A phenylalanine on a short helix, with a beta sheet beside it and a lysine-rich loop beyond, is the landmark of this site on the protein component of ribonuclease P from Alteromonadaceae.

Target sequence: MKTFPFKRESRLLTPADFQSVFDARPKKFSCRYYTILAAKNSLAGARIGFTISKKKAKFATERNKVKRVVREYFRLNQHSLNNVDLVFIGKQGIANATNEQLRHELNYTWKKIQRQFKN

Starting nanobody (VHH): AVQLQASGGGFVQPGGSLRLSCAASGFITDNLIMGWFRQAPGKEREFVSAIFWGDGDTYYADSVKGRFTISRDNSKNTVYLQMNSLRAEDTATYYCARNPLGDDDTYNKLSEYVVWGQGTQVTVSS

This is the structural model for those sequences.
């Protein structure tokens, strides 16, 4: 069984990183809890970055819980994506999503991304 | 690449009004923050106003609150700064900028804005 740790090079961290995704004319994948922007990159694998404003989740514990769930999902499922950069954007109501609700939506979102960016 | 174009500056007497605009191209999200900053000669660039694109929430520096109004037009991808009751101390080059992170802790932090427009000069003089 292959394992795919969540390495530093798999992260989008800075405002410039996010702007580079926006400049690449990303595709948008939305549900009631979040939007994921996806754009092709020139790297060997996928990367992910997160933005969840206090307007969408007031408490840091809420924001950190969401980030942890989505990072773990990405870590386990990143091998099913080609060379794409992802920006996870929290929407109103995300603080009330359970871990299972987030995983359920991510299952659908991953399939849509795979179809959009398949070789 | 994203390009920002600020316009609407000029000369005005104290008490007068001007309306600045900032046209943008590029990707827009609900979390995008658009901001106005200004810089007088010999001074550091300072925060003036910001707007969240998605919900339209606005923020103002204390020095302009009640006199300036920021707004946006989604159909034109344009941000406006209506400046009323202008004072000599409002004289500066005004810059629009974009902050793509959408973190409401960073709306007034210069370092979080990554795309900048060309400035437009506002001069308030008798």
């Amino acid at each position: 069984m292959k394992t795919f740790p969540f390495k530093r090079e798999s992260r989008l961290l800075t405002p410039a990183d996010f702007q580079s995704v926006f400049d690449a004319r990303p595709k948008k994948f939305s549900c009631r809890y979040y939007t994921i922007l996806a754009a092709k990159n020139s790297l060997a694998g996928a990367r992910i970055g997160f933005t969840i404003s206090k307007k969408k989740a007031k408490f840091a514990t809420e924001r950190n819980k969401v980030k942890r769930v989505v990072r773990e999902y990405f870590r386990l499922n990143q091998h099913s994506l080609n060379n794409v950069d992802l920006v996870f954007i929290g929407k109103q109501g995300i603080a009330n999503a359970t871990n299972e609700q987030l995983r359920h939506e991510l299952n659908y979102t991953w399939k849509k991304i795979q179809r959009q960016f398949k070789n | 690449a994203v390009q920002l174009q600020a316009s609407g500056g000029g000369f005005v007497q104290p008490g007068g009004s001007l309306r600045l605009s900032c046209a943008a191209s590029g990707f827009i999200t609900d979390n995008l923050i658009m901001g106005w900053f200004r810089q007088a000669p010999g001074k550091e660039r300072e925060f003036v106003s910001a707007i969240f694109w998605g919900d339209g929430d606005t923020y103002y520096a204390d020095s302009v609150k009640g006199r300036f109004t920021i707004s946006r037009d989604n159909s034109k991808n344009t941000v406006y700064l209506q400046m009323n009751s202008l004072r000599a101390e409002d004289t500066a080059t005004y810059y629009c900028a974009r902050n793509p992170l959408g973190d409401d802790d960073t709306y007034n932090k210069l370092s979080e804005y990554v795309v900048w427009g060309q400035g437009t000069q506002v001069t308030v003089s008798s």

Every structure and outcome here came from computational prediction rather than experiment. Numbering is sequential along each chain and follows no antibody scheme.

Step 1 was L101R in the binder's CDR3, where the leucine lay against target P15 and F18 and its backbone hydrogen-bonded to target T51. For this variant, the predicted strength of binding grew. The arginine kept the F18 and T51 contacts and added a hydrogen bond to the backbone of target L13, probably the useful difference, since a leucine side chain cannot donate one. L101R was carried forward.

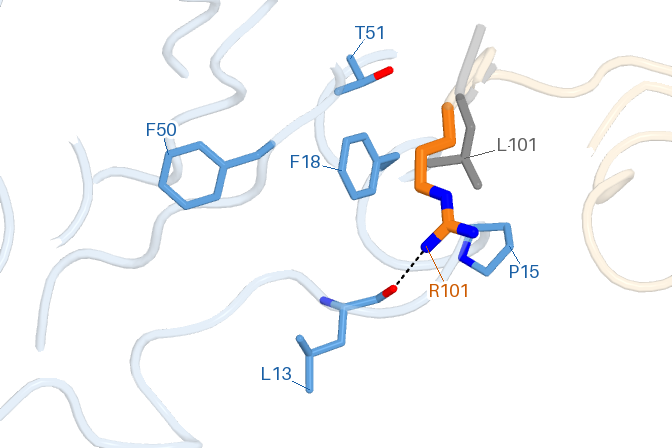
L101R near target L13, P15, F18 and T51, with the old side chain gray, the new one orange and target residues blue. Throughout, dashed lines are the polar contacts of just the one model drawn; the text counts only contacts that most of the models share.

Step 2 was R98Y/D105S in CDR3. Binder R98 only grazed target Q19 and F22, while D105 formed a salt bridge with target K54. When the pair was applied, modelled binding went down, and it was dropped. No reliable pose emerged. Losing an acid beside the lysine loop may have hurt, but the tyrosine could equally have been responsible.

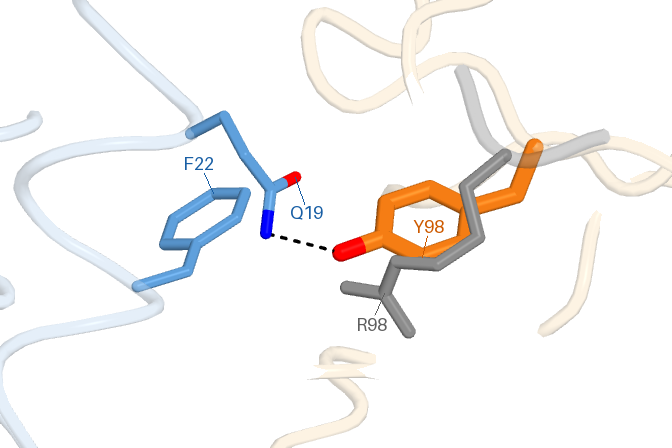
R98Y beside target Q19 and F22.

Step 3, R101F, replaced the arginine that touched target L13, F18 and T51. With it, the binder was predicted to hold the target far less tightly, so arginine stayed. The complex was too uncertain to read, though phenylalanine has no donor for the L13 backbone.

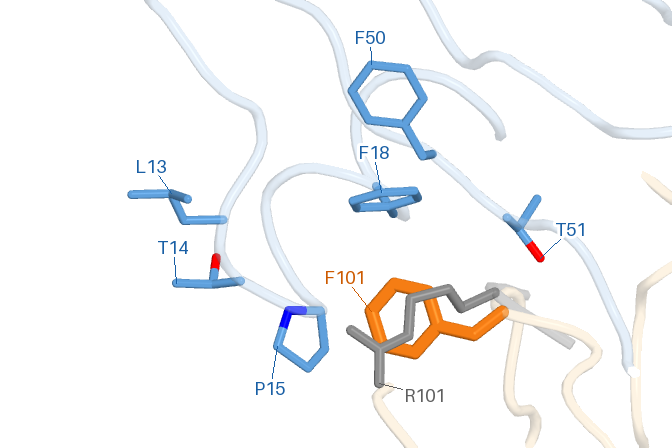
R101F among target L13, P15, F18 and T51.

Step 4 was D57E/S111I. In CDR2, D57 rested against target K55 and formed a salt bridge with it, while S111 in CDR3 hardly reached target P15. The computed change in binding was a decrease, and neither mutation was kept. Glutamate preserves the charge, and without a trustworthy structure the cause remained unclear.

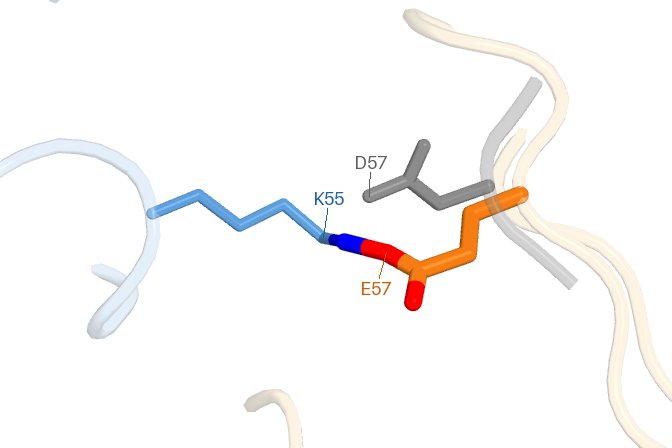
D57E beside target K55.

Step 5 was N31I in CDR1, where the asparagine hydrogen-bonded to target T51. Predicted binding strengthened greatly, making this the best design so far. The isoleucine packed against T51 and I89 on the target's sheet, suggesting that this spot rewarded nonpolar packing more than a hydrogen bond. Other contacts shifted too: binder P100 gained target P15, for example, and binder T29 lost target I89.

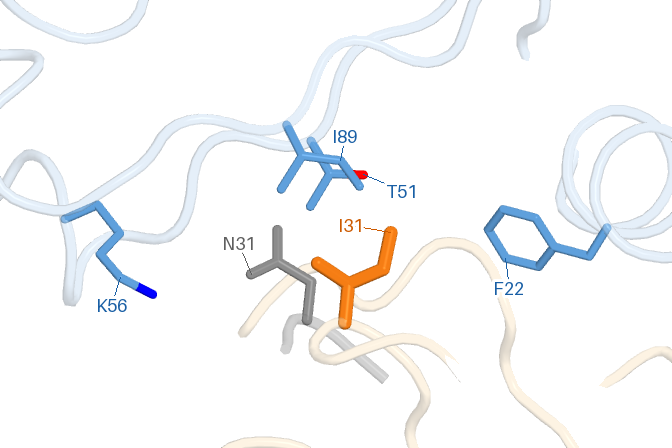
N31I with target F22, T51, K56 and I89.

Step 6 was I31D/V114A. Binder I31 sat on target T51 and I89, and V114 in CDR3 on target P15 and Q19. With both applied, expected binding fell sharply, and the pair was discarded. The alanine kept the valine's partners, whereas the aspartate left the sheet for a salt bridge with target K56. Lost sheet packing was a plausible cause, though this step did not separate the mutations.

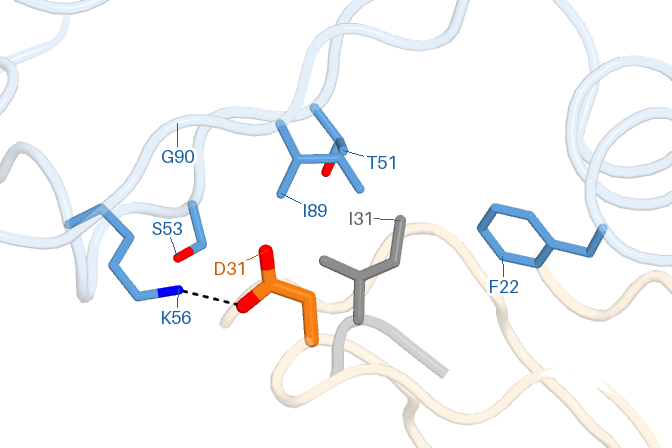
I31D near target T51, K56 and I89.

Step 7 was T29V/D103L. In CDR1, T29 leaned on the helix phenylalanine, target F22, and in CDR3, D103 just brushed target T51. The binder appeared to bind more tightly in the prediction, and both mutations were carried forward. The valine stayed on F22 and the leucine now packed against T51, while binder R101 picked up target P15 and re-formed its L13 hydrogen bond. Both mutations put nonpolar groups by the helix and sheet, which likely suited that surface, but neither could be credited alone.

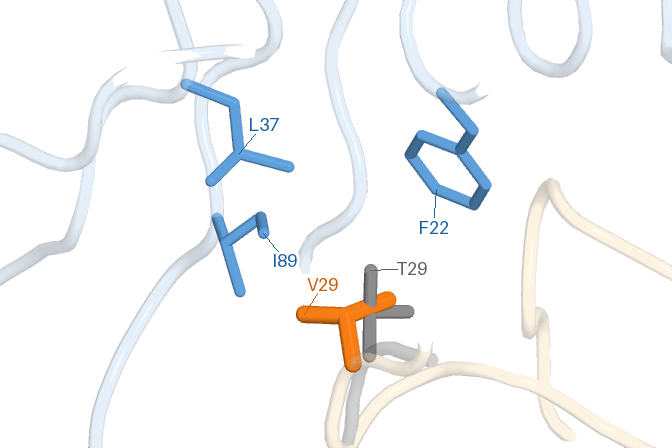
T29V with target F22, L37 and I89.

Step 8 was I31L/G102K, changing the isoleucine on target T51 and I89 and a CDR3 glycine that skimmed T51. For this variant, computed binding strength shrank greatly, and it was set aside. The leucine contacted target L37 and I89, and the lysine only grazed target T51 and S53. Binder F27 also lost target P26 and L37. Leucine's different branching may have displaced CDR1, or lysine may have cost a useful glycine conformation while adding positive charge near the target's lysines.

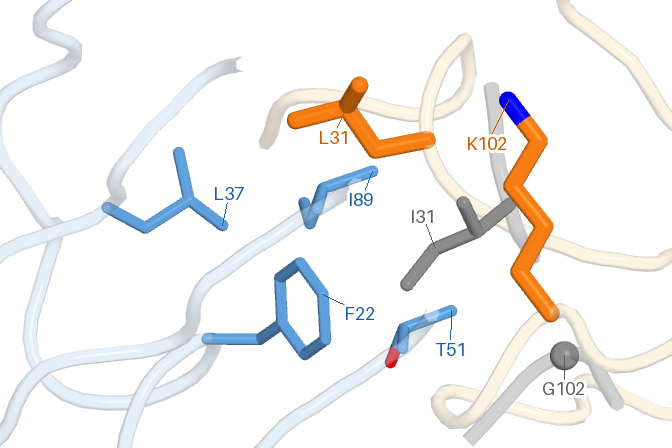
I31L/G102K with target F22, L37, T51 and I89.

Step 9 made R101F on the updated design, whose arginine touched target L13, T14, P15, F18 and T51. Once it was applied, predicted binding went far down, and it was not kept. There was no dependable pose to inspect, but losing the arginine's polar tip was a reasonable suspect.

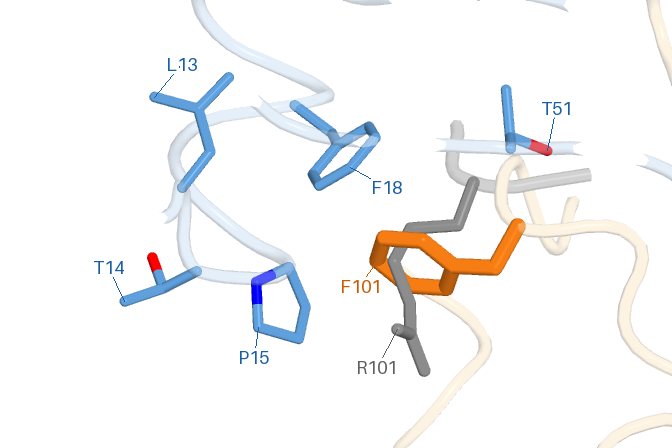
R101F beside target L13, T14, P15, F18 and T51.

Step 10, R101L, put the original leucine back among those same target residues. The modelled binder held on far less tightly than the best design so far, which kept its arginine. Leucine retained P15, F18 and the backbone bond to T51, but lacked the T14 contact and the L13 hydrogen bond. That pointed to arginine's reach and donor group as its advantage.

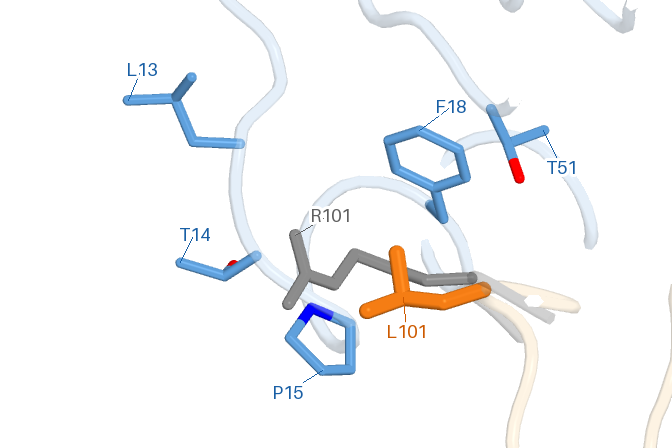
R101L beside target L13, T14, P15, F18 and T51.

Step 11 was R101F/V114A, replacing the arginine bonded to target L13 and the valine on target P15 and Q19. The predicted change was a large decrease in binding, and both were dropped. The binder could not be placed with confidence. R101F had been very costly alone, so this said little about the alanine.

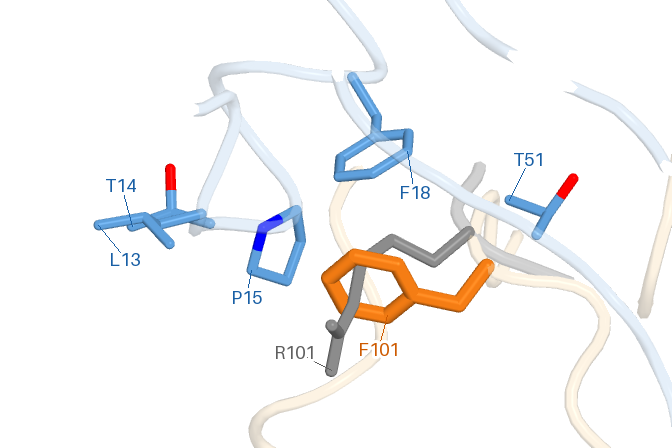
R101F with target L13, P15, F18 and T51.

Step 12 was D55E/R101F. Binder D55 in CDR2 formed a salt bridge with target K55, and R101 lay across target T14, P15 and F18. Expected binding weakened greatly, and the variant was discarded. The glutamate switched to target K56. The phenylalanine kept the arginine's packing partners but lost the L13 bond, and binder I31 and L103 both came off target T51. An aromatic ring apparently could not stand in for arginine, while the share due to D55E was unknown.

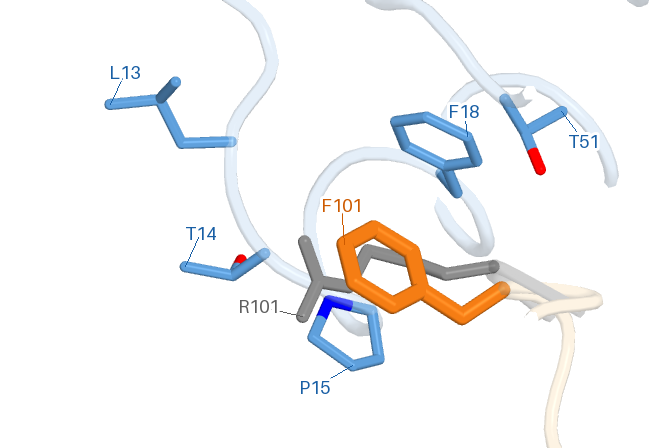
R101F near target L13, T14, P15 and F18.

Step 13 was E112Q, at a CDR3 glutamate resting on target P15. When it was applied, computed binding stayed about flat, and the best design so far was unchanged. Glutamine made the same contact, so the charge probably mattered little there.

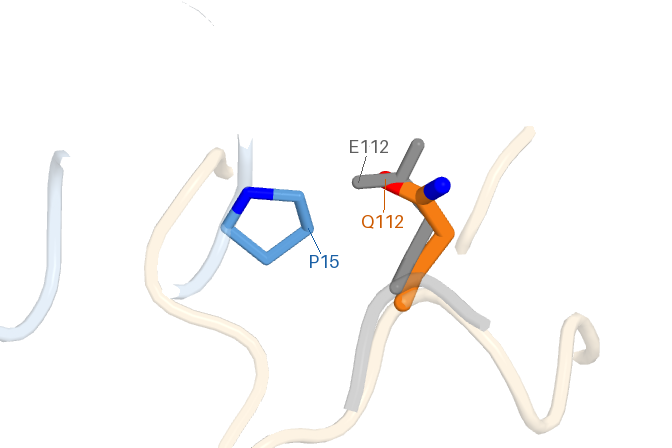
E112Q beside target P15.

Step 14 was R101F/E112Q. Both original residues touched target P15, and the arginine also bonded to the target's L13 backbone. The binder was predicted to bind far less tightly, and the pair was left out. The ring packed along target L13, T14, P15 and F18 without that hydrogen bond, Q112 scarcely reached P15, and binder D104 lost its packing against target S53 and K54. Given how each mutation had behaved alone, R101F was the likely cause.

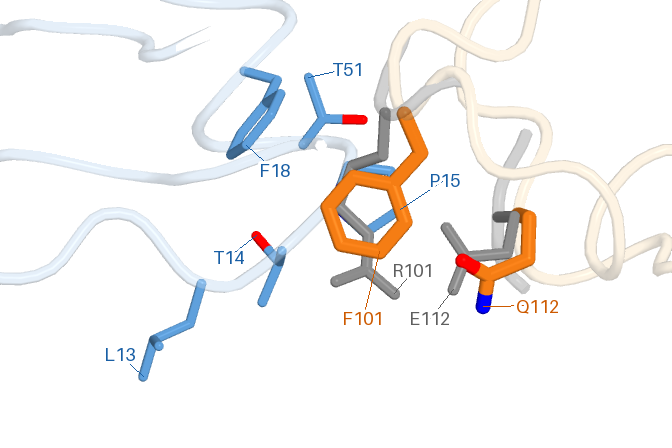
R101F/E112Q with target L13, T14, P15, F18 and T51.

Step 15 was I31D alone, at the isoleucine covering target T51 and I89. The modelled change in binding was a large decrease, so isoleucine stayed. The aspartate traded that packing for a salt bridge with target K56, as in step 6. An ion pair presumably could not repay the loss of nonpolar contact and the cost of stripping water from a carboxylate.

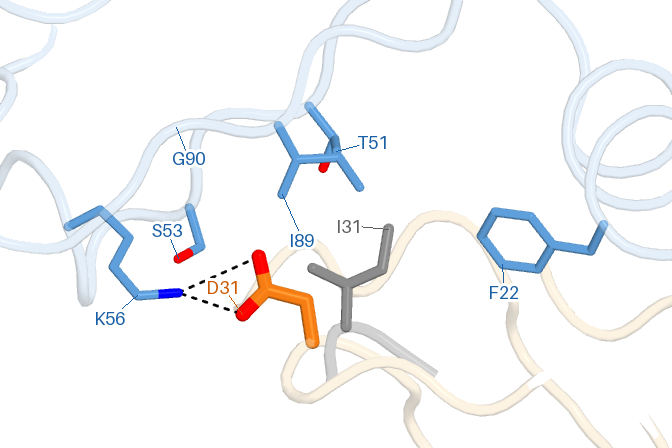
I31D among target F22, T51, K56 and I89.

Step 16 was F27Y in CDR1, where the phenylalanine lay against target F22, P26 and L37. Predicted binding strength persisted at about the same level, and the mutation was not adopted. Tyrosine kept F22 and P26 but lost L37, suggesting that either ring served and the hydroxyl brought no net benefit.

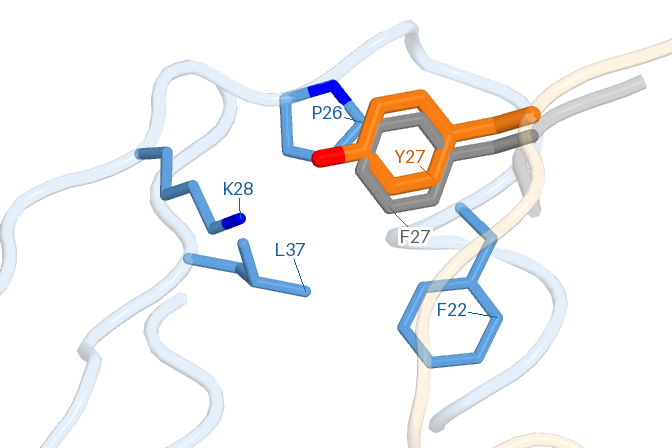
F27Y with target F22, P26, K28 and L37.

The best design overall was the one from step 7, T29V/N31I/L101R/D103L. It was predicted to bind far better than the starting nanobody, and its interface was modelled with confidence.

Final sequence: AVQLQASGGGFVQPGGSLRLSCAASGFIVDILIMGWFRQAPGKEREFVSAIFWGDGDTYYADSVKGRFTISRDNSKNTVYLQMNSLRAEDTATYYCARNPRGLDDTYNKLSEYVVWGQGTQVTVSS

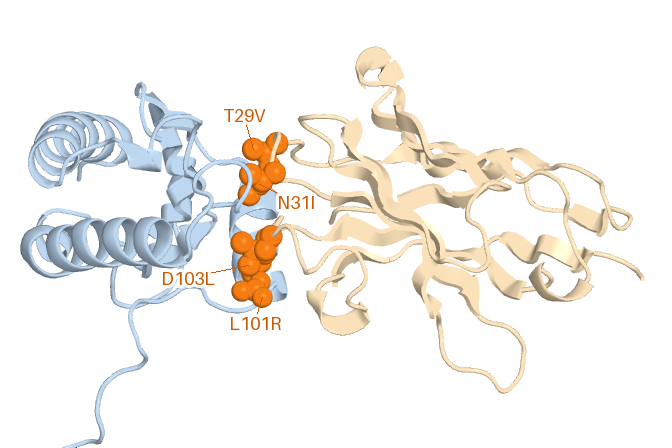
The whole final complex, with the target pale blue, the binder pale orange and the side chains changed from the start as orange spheres.

Against this target, the predictions favored arginine at binder position 101, lying along target T14, P15 and F18 and donating a hydrogen bond to the L13 backbone. They also favored isoleucine at 31, on target T51 and I89. Valine at 29 and leucine at 103 helped as a pair, and either phenylalanine or tyrosine at 27 could cover target F22.

Binder R98, P100, V114 and V115 lined the target helix, while D55, D57 and D104 met target K54 and K55, though none of these was tested alone. Binder position 112 accepted glutamate or glutamine. The predictions argued most clearly against leucine or phenylalanine at 101 and aspartate at 31, even with a target lysine in reach. They also disfavored I31L/G102K, R98Y/D105S and D57E/S111I as pairs.